# Side-chain substitutions in a minibinder against a MarR family regulator

The target is a MarR family winged helix-turn-helix transcriptional regulator from Aeromonas: MSSFSNLQKLFNVLAVIREIQTDFPASALQCLTVVMQNEGITQVEVAARTNMPNSTCSRNMRVLSSRIGPNKTGMGLIEFLPDPNDYRFKTAWLTPKGVELRNKLQGLIDK

The starting design is a minibinder of 65 residues: MTEEEILEKYPDENYDLFKESLKYATALDAASEGNKKWSKFFRETKKDLKKLIKEIEKIQKEQAQ

The two are predicted to dock like this:
């Protein structure tokens, strides 16, 4: 009996993630995965679902975006749009690169 | 690859790989709540990794005697 066929699939998933960044932080990956499942989610709700402080979640989500700060490039996987009902809140969406990553991961898990 | 093959070949290198992989599988399982297929996949691989890590630790303890 092959007890561990899914383990190779996991290693393939992690290899795809490492192609984005070799030392992809696990906490940022948590946030990304929540956004992958829930496009349009607010940063506050991501923090709640991942059980992390709002400041920690904000930092992780900036790492996932196109810019961390002035002259600092992020991973380019998510983007923020203002909530149309309350501009004080930002909603998180996948970029085309983020969608491609989600599709690739989904394909590996489905096989 | 069988459990026996995994546990016999390079247990120290596999141990570090499995411990690191468990960290990510745990994070992904938690973050996949509400997605039945993703949650099942990461939960199963998390379980497999925990089993393999436990067996390697047993081997390492026996070798330290």
């Amino acid at each position: 009996m092959s007890s561990f066929s899914n383990l190779q699939k996991l290693f393939n998933v992690l290899a795809v993630i490492r192609e984005i960044q070799t030392d992809f932080p696990a906490s940022a990956l948590q946030c990304l995965t929540v956004v992958m499942q829930n496009e349009g989610i607010t940063q506050v709700e991501v923090a709640a679902r991942t059980n992390m402080p709002n400041s920690t979640c904000s930092r992780n989500m900036r790492v996932l975006s196109s810019r961390i700060g002035p002259n600092k490039t992020g991973m380019g996987l998510i983007e923020f749009l203002p909530d149309p009902n309350d501009y004080r809140f930002k909603t998180a969406w996948l970029t085309p690169k983020g969608v491609e990553l989600r599709n690739k991961l989904q394909g590996l898990i489905d096989k | 690859m069988t459990e026996e093959e995994i546990l016999e070949k390079y247990p120290d290198e596999n141990y570090d790989l499995f411990k690191e992989s468990l960290k990510y599988a745990t994070a992904l399982d938690a973050a996949s709540e509400g997605n039945k297929k993703w949650s099942k996949f990461f939960r199963e691989t998390k379980k497999d990794l925990k089993k393999l890590i436990k067996e390697i630790e047993k081997i390492q303890k026996e070798q330290a005697q």

The site is largely helical and hydrophobic. Target F4, L7, L10, F11 and L14 form a nonpolar strip, A26 through Q37 face the binder's second helix and the following loop, and L105 through D110 meet its third helix. All structures and outcomes here are computed rather than measured, and may be mistaken. The starting design serves as the first running best.

## 1. E44→D

The substitution E44→D leaves the prediction about level. In the binder's third helix, E44 hydrogen bonds to target N6, which the shorter aspartate hardly reaches. This bond appears to contribute little. The starting design remains the running best.

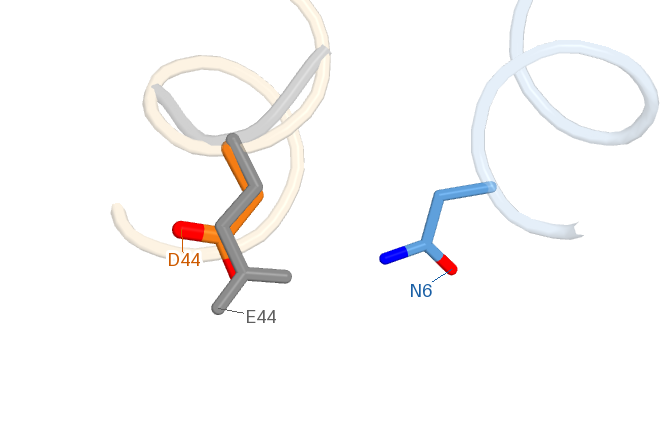
E44→D beside target N6, with the old side chain gray, the new one orange and the target residue blue. Each close-up shows one of several predicted models, with close polar atoms joined by dashes; the description keeps to bonds found in a majority of the models.

## 2. F18→G + A27→Q + F42→I

With F18→G + A27→Q + F42→I, the candidate comes out far behind in the prediction. Originally, binder F18 rests on target F11, A27 on Q30, and F42 on L10 and I109. The variant cannot be placed reliably, so its contacts are unknown. Losing the aromatic rings and putting flexible glycine in a helix are plausible costs, but their shares cannot be separated.

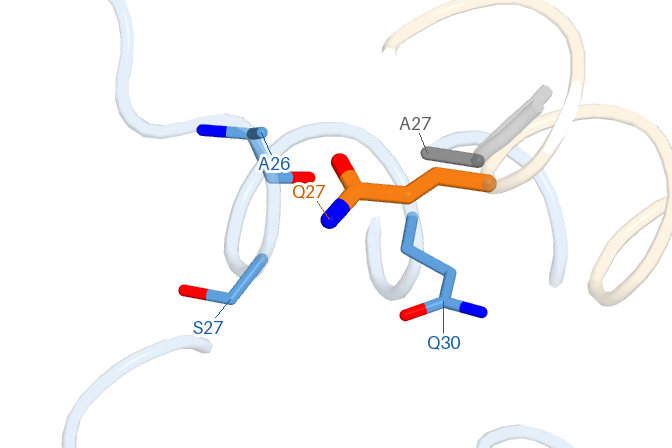
A27→Q with target A26, S27 and Q30.

## 3. A31→G

A31→G is predicted to stabilize the complex. Near the end of the binder's second helix, alanine presses against target Q30 and T33, whereas glycine only grazes these residues, V34 and Q37. Nearby, binder A27 gains contact with target A26, binder A30 meets target Q30, and binder L28 trades target T33 for I17. Although glycine usually weakens a helix, removing the methyl group may let this one settle better against the target. This candidate becomes the running best.

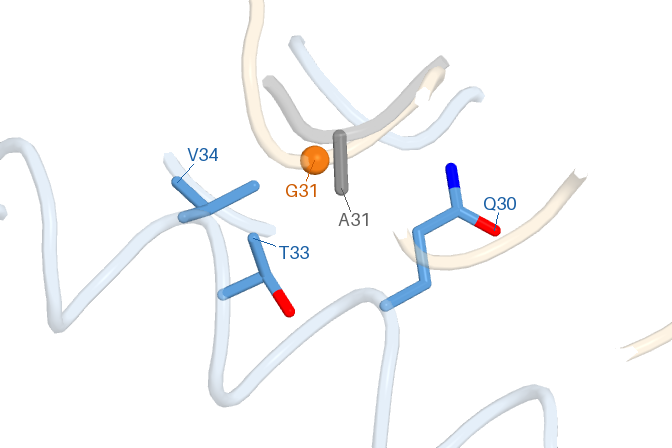
A31→G with target Q30, T33 and V34.

## 4. E33→I + T45→A + L52→Y

The candidate bearing E33→I + T45→A + L52→Y is predicted to bind more tightly. In the binder's third helix, Y52 keeps leucine's contacts with target F4 and L7 and extends to S3, while A45 touches target L10 as threonine did. Binder F41 also gains target V13, and D48 gains target L7. Loop position 33 makes no lasting contact in either form. A broader side chain at 52 and a smaller one at 45 may improve the fit, though neither effect is isolated. All three substitutions join G31 in the running best.

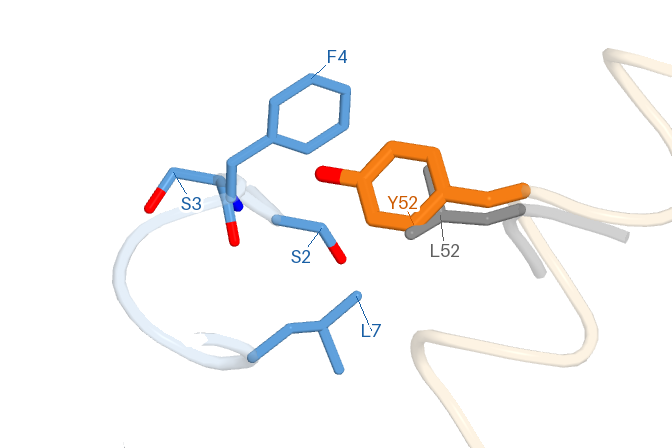
L52→Y with target S2, S3, F4 and L7.

## 5. W38→M + S39→G + K47→D

W38→M + S39→G + K47→D is inferior to the running best by the score. Binder W38, early in the third helix, lies against target T33, M36, L105, Q106 and I109 and hydrogen bonds to Q106. Methionine retains only I109. Binder positions 39 and 47 have no stable partner before or after, so the lost ring is the likeliest cause, although glycine and aspartate could also weaken the helix.

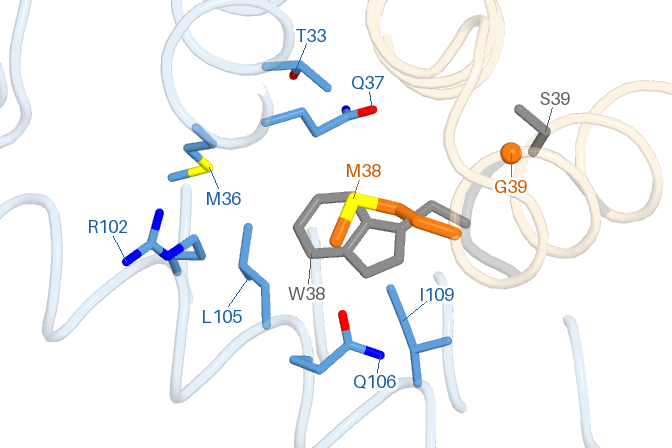
W38→M + S39→G with target T33, M36, L105, Q106 and I109.

## 6. W38→M

On its own, W38→M is predicted to destabilize the complex. Methionine again reaches only target I109, and binder L28 and F41 lose target I17 and V13, respectively. This substitution is therefore enough to incur a penalty. A slender, flexible chain presumably cannot replace the broad indole ring, which spans two target helices and donates a hydrogen bond.

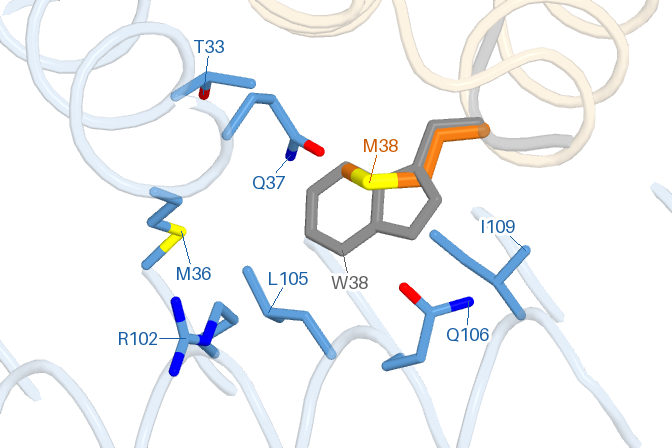
W38→M with target T33, M36, L105, Q106 and I109.

## 7. K36→S + W38→M + K58→E

The K36→S + W38→M + K58→E candidate is predicted to bind more weakly. Binder M38 touches target Q106 and I109 but lacks tryptophan's hydrogen bond, and binder N35 lets go of target Q37. Positions 36 and 58 of the third helix stay out of steady contact, and changing them does not make up for the missing tryptophan.

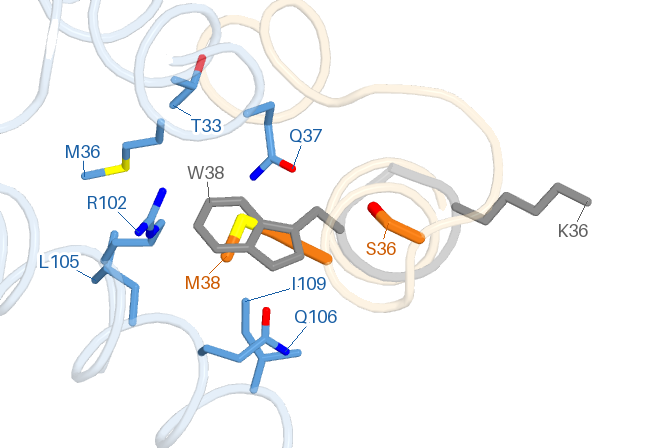
K36→S + W38→M with target T33, M36, Q37, Q106 and I109.

## 8. K37→S

K37→S makes little difference to the prediction. Binder K37 forms a salt bridge with target D110, while serine merely brushes target Q106 and I109. Elsewhere, binder E3 gains a hydrogen bond to the backbone of target S3. Either that compensates or the bridge is worth little, as is common when water competes for charged groups. The running best keeps K37.

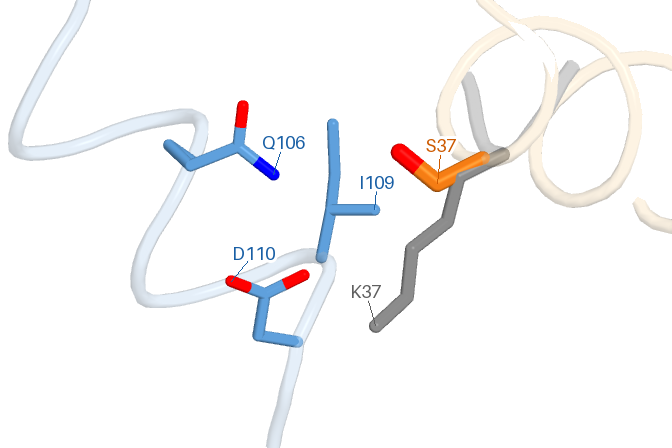
K37→S with target Q106, I109 and D110.

## 9. A27→Q

A27→Q alone comes out about even with the running best. Both side chains lie against target A26 and Q30, so the longer one finds no new partner. This tolerance suggests that the phenylalanine substitutions caused the setback in candidate 2, although that candidate was built on the starting design. A27 stays.

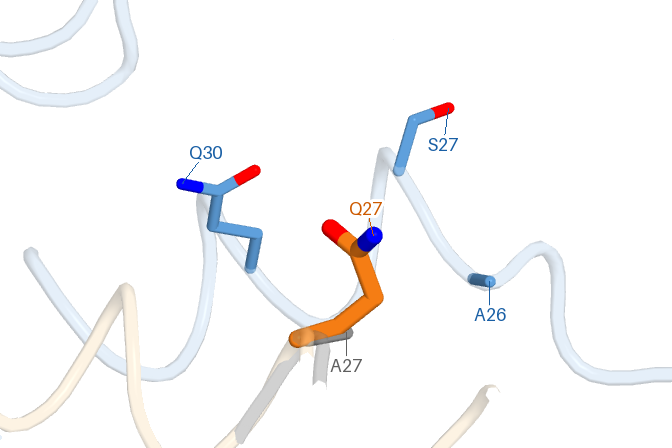
A27→Q beside target A26, S27 and Q30.

## 10. Y52→M

With Y52→M, predicted binding is essentially unchanged. Methionine keeps the contact with target F4 but gives up S3 and L7. Tyrosine's wider reach thus seems dispensable, and covering F4 may be the main job of this position. The running best retains Y52.

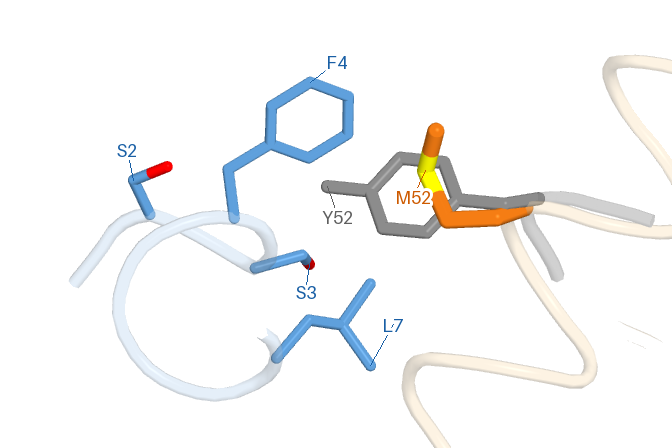
Y52→M with target S2, S3, F4 and L7.

## 11. Y24→F + A30→Q + W38→L

Y24→F + A30→Q + W38→L is predicted to destabilize the complex greatly. At binder position 24, the ring still fits against target L14, F24, A26 and L29, but without the hydroxyl it loses the hydrogen bond to the backbone of target F24. Binder L38 contacts only target I109. The new glutamine hydrogen bonds to target Q30, evidently without offsetting these losses. How the penalty divides among the three substitutions is unresolved.

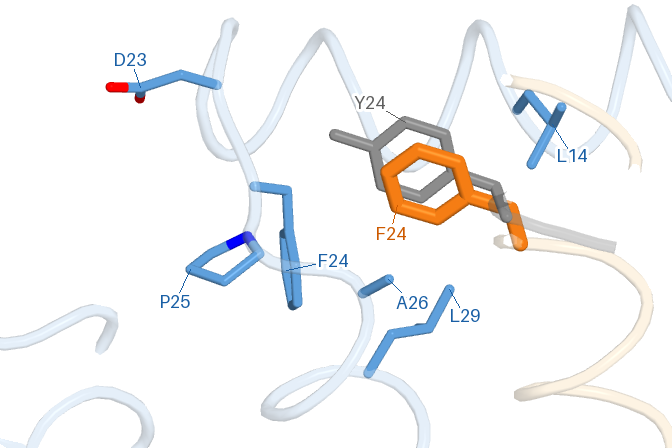
Y24→F in the binder, with target L14, F24, A26 and L29.

## 12. S32→A + F42→M + L49→I

By the score, S32→A + F42→M + L49→I is far inferior. Binder F42 nestles against target L10, V13 and I109, whereas methionine only skims L10. Binder I49 preserves leucine's contacts with target L7 and L10, and position 32 loses just a faint touch on target T33. The missing phenyl ring is the most evident explanation, though branching near the backbone in isoleucine may also suit the third helix less well.

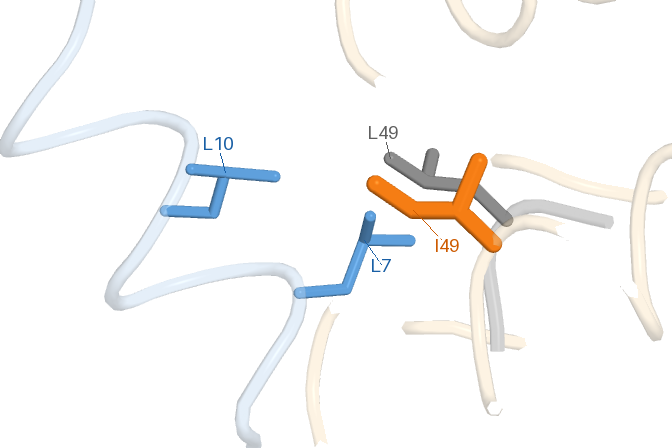
L49→I with target L7 and L10.

## 13. W38→M + K51→E + Y52→F

The combination W38→M + K51→E + Y52→F falls far behind in the prediction. Binder M38 is left with target I109, F52 holds target F4 and L7 but not S3, and E51 comes marginally within reach of F4. Binder E3 also loses its hydrogen bond to the backbone of target F4. The penalty exceeds that of W38→M alone, suggesting an added cost at 51, 52 or both.

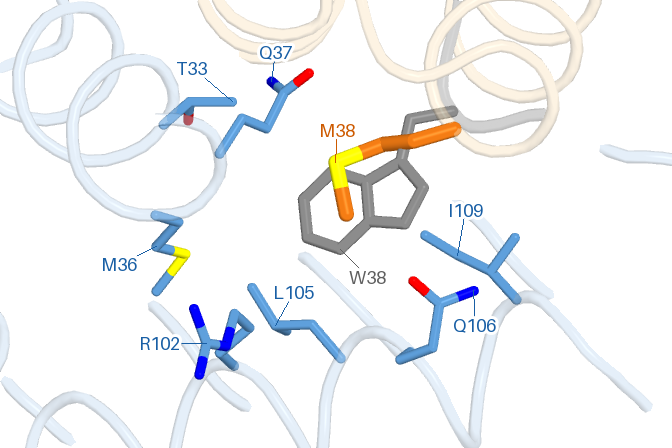
W38→M beside target T33, M36, L105, Q106 and I109.

## 14. A27→S

A27→S is roughly neutral by the score. Serine maintains alanine's contacts with target A26 and Q30 and adds a hydrogen bond to the A26 backbone. That bond may only repay the cost of stripping water from the hydroxyl. The running best is unchanged.

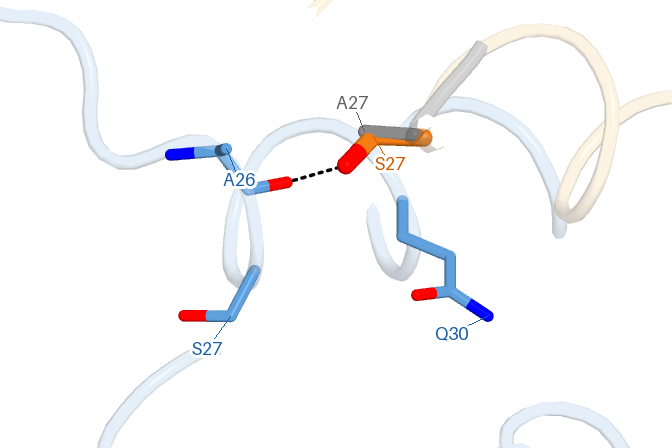
A27→S with target A26, S27 and Q30.

## 15. K23→I + K37→T + A45→K

The candidate with K23→I + K37→T + A45→K is predicted to bind far more weakly. In the running best, K23 meets target A26, K37 pairs with target D110, and A45 faces target L10. No dependable arrangement emerges for the variant, so there are no new contacts to interpret. Since position 37 tolerates serine, a long, charged lysine crowding the nonpolar strip from position 45 is a reasonable suspect, but an unproven one.

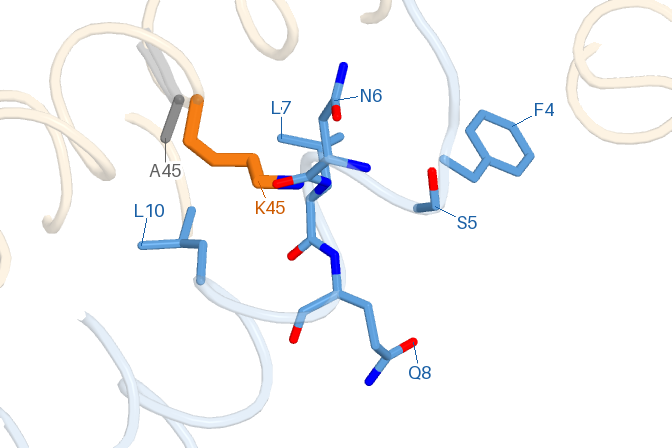
A45→K, with the variant overlaid on the earlier design's pose, near target F4, N6, L7 and L10.

## 16. G31→A + A45→T + Y52→L

G31→A + A45→T + Y52→L comes out far behind in the prediction. Binder A31 again presses on target Q30 and T33, T45 touches target N6 as well as L10, and L52 holds only target F4. Binder A25 and A27 lose target L10 and A26, respectively, consistent with a less well seated second helix. This candidate is the starting design plus E33→I, so that substitution alone seems unable to explain the earlier gains.

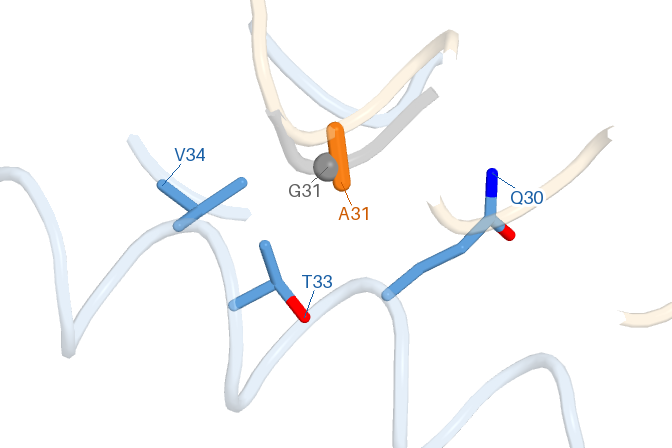
G31→A with target Q30, T33 and V34.

## 17. W38→V

W38→V is predicted to destabilize the complex severely. Valine scarcely reaches target Q106 and I109, and tryptophan's hydrogen bond and contacts with target T33, M36 and L105 disappear. Binder N35 also loses its hydrogen bond to target Q37. Valine fares worse than methionine, probably because it fills less of the space and is less suited to a helix.

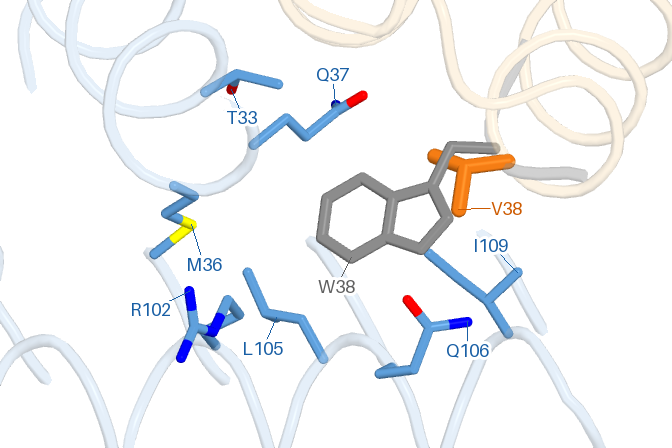
W38→V with target T33, M36, L105, Q106 and I109.

## The final design and the target's preferences

The overall best is candidate 4, which carries A31→G + E33→I + T45→A + L52→Y. It comes out far ahead of the starting design in the prediction, and its interface is modelled with confidence.

Its sequence is: MTEEEILEKYPDENYDLFKESLKYATALDAGSIGNKKWSKFFREAKKDLKKYIKEIEKIQKEQAQ

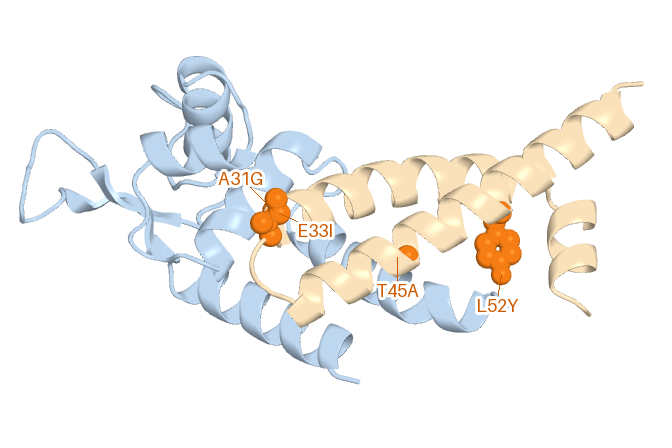
The final complex, with the target pale blue, the binder pale orange and the side chains that differ from the start as orange spheres.

The predictions favor an interface carried by large aromatic side chains. The clearest case is binder W38, which bridges target T33 and M36 to L105, Q106 and I109. Evidence from combined substitutions also supports keeping binder F42 against target L10, V13 and I109, binder F18 against target F11, and binder Y24 with its hydrogen bond to the target backbone.

Around these anchors, the predictions favor glycine at binder position 31 and, less certainly, alanine at 45 and tyrosine or methionine at 52, over target F4. Binder position 27 accepts alanine, serine or glutamine, and the polar contacts made from 37 and 44 appear individually dispensable. The changes to avoid are shrinking the aromatic anchors, restoring bulk at 31 and, probably, placing a long charged side chain at 45.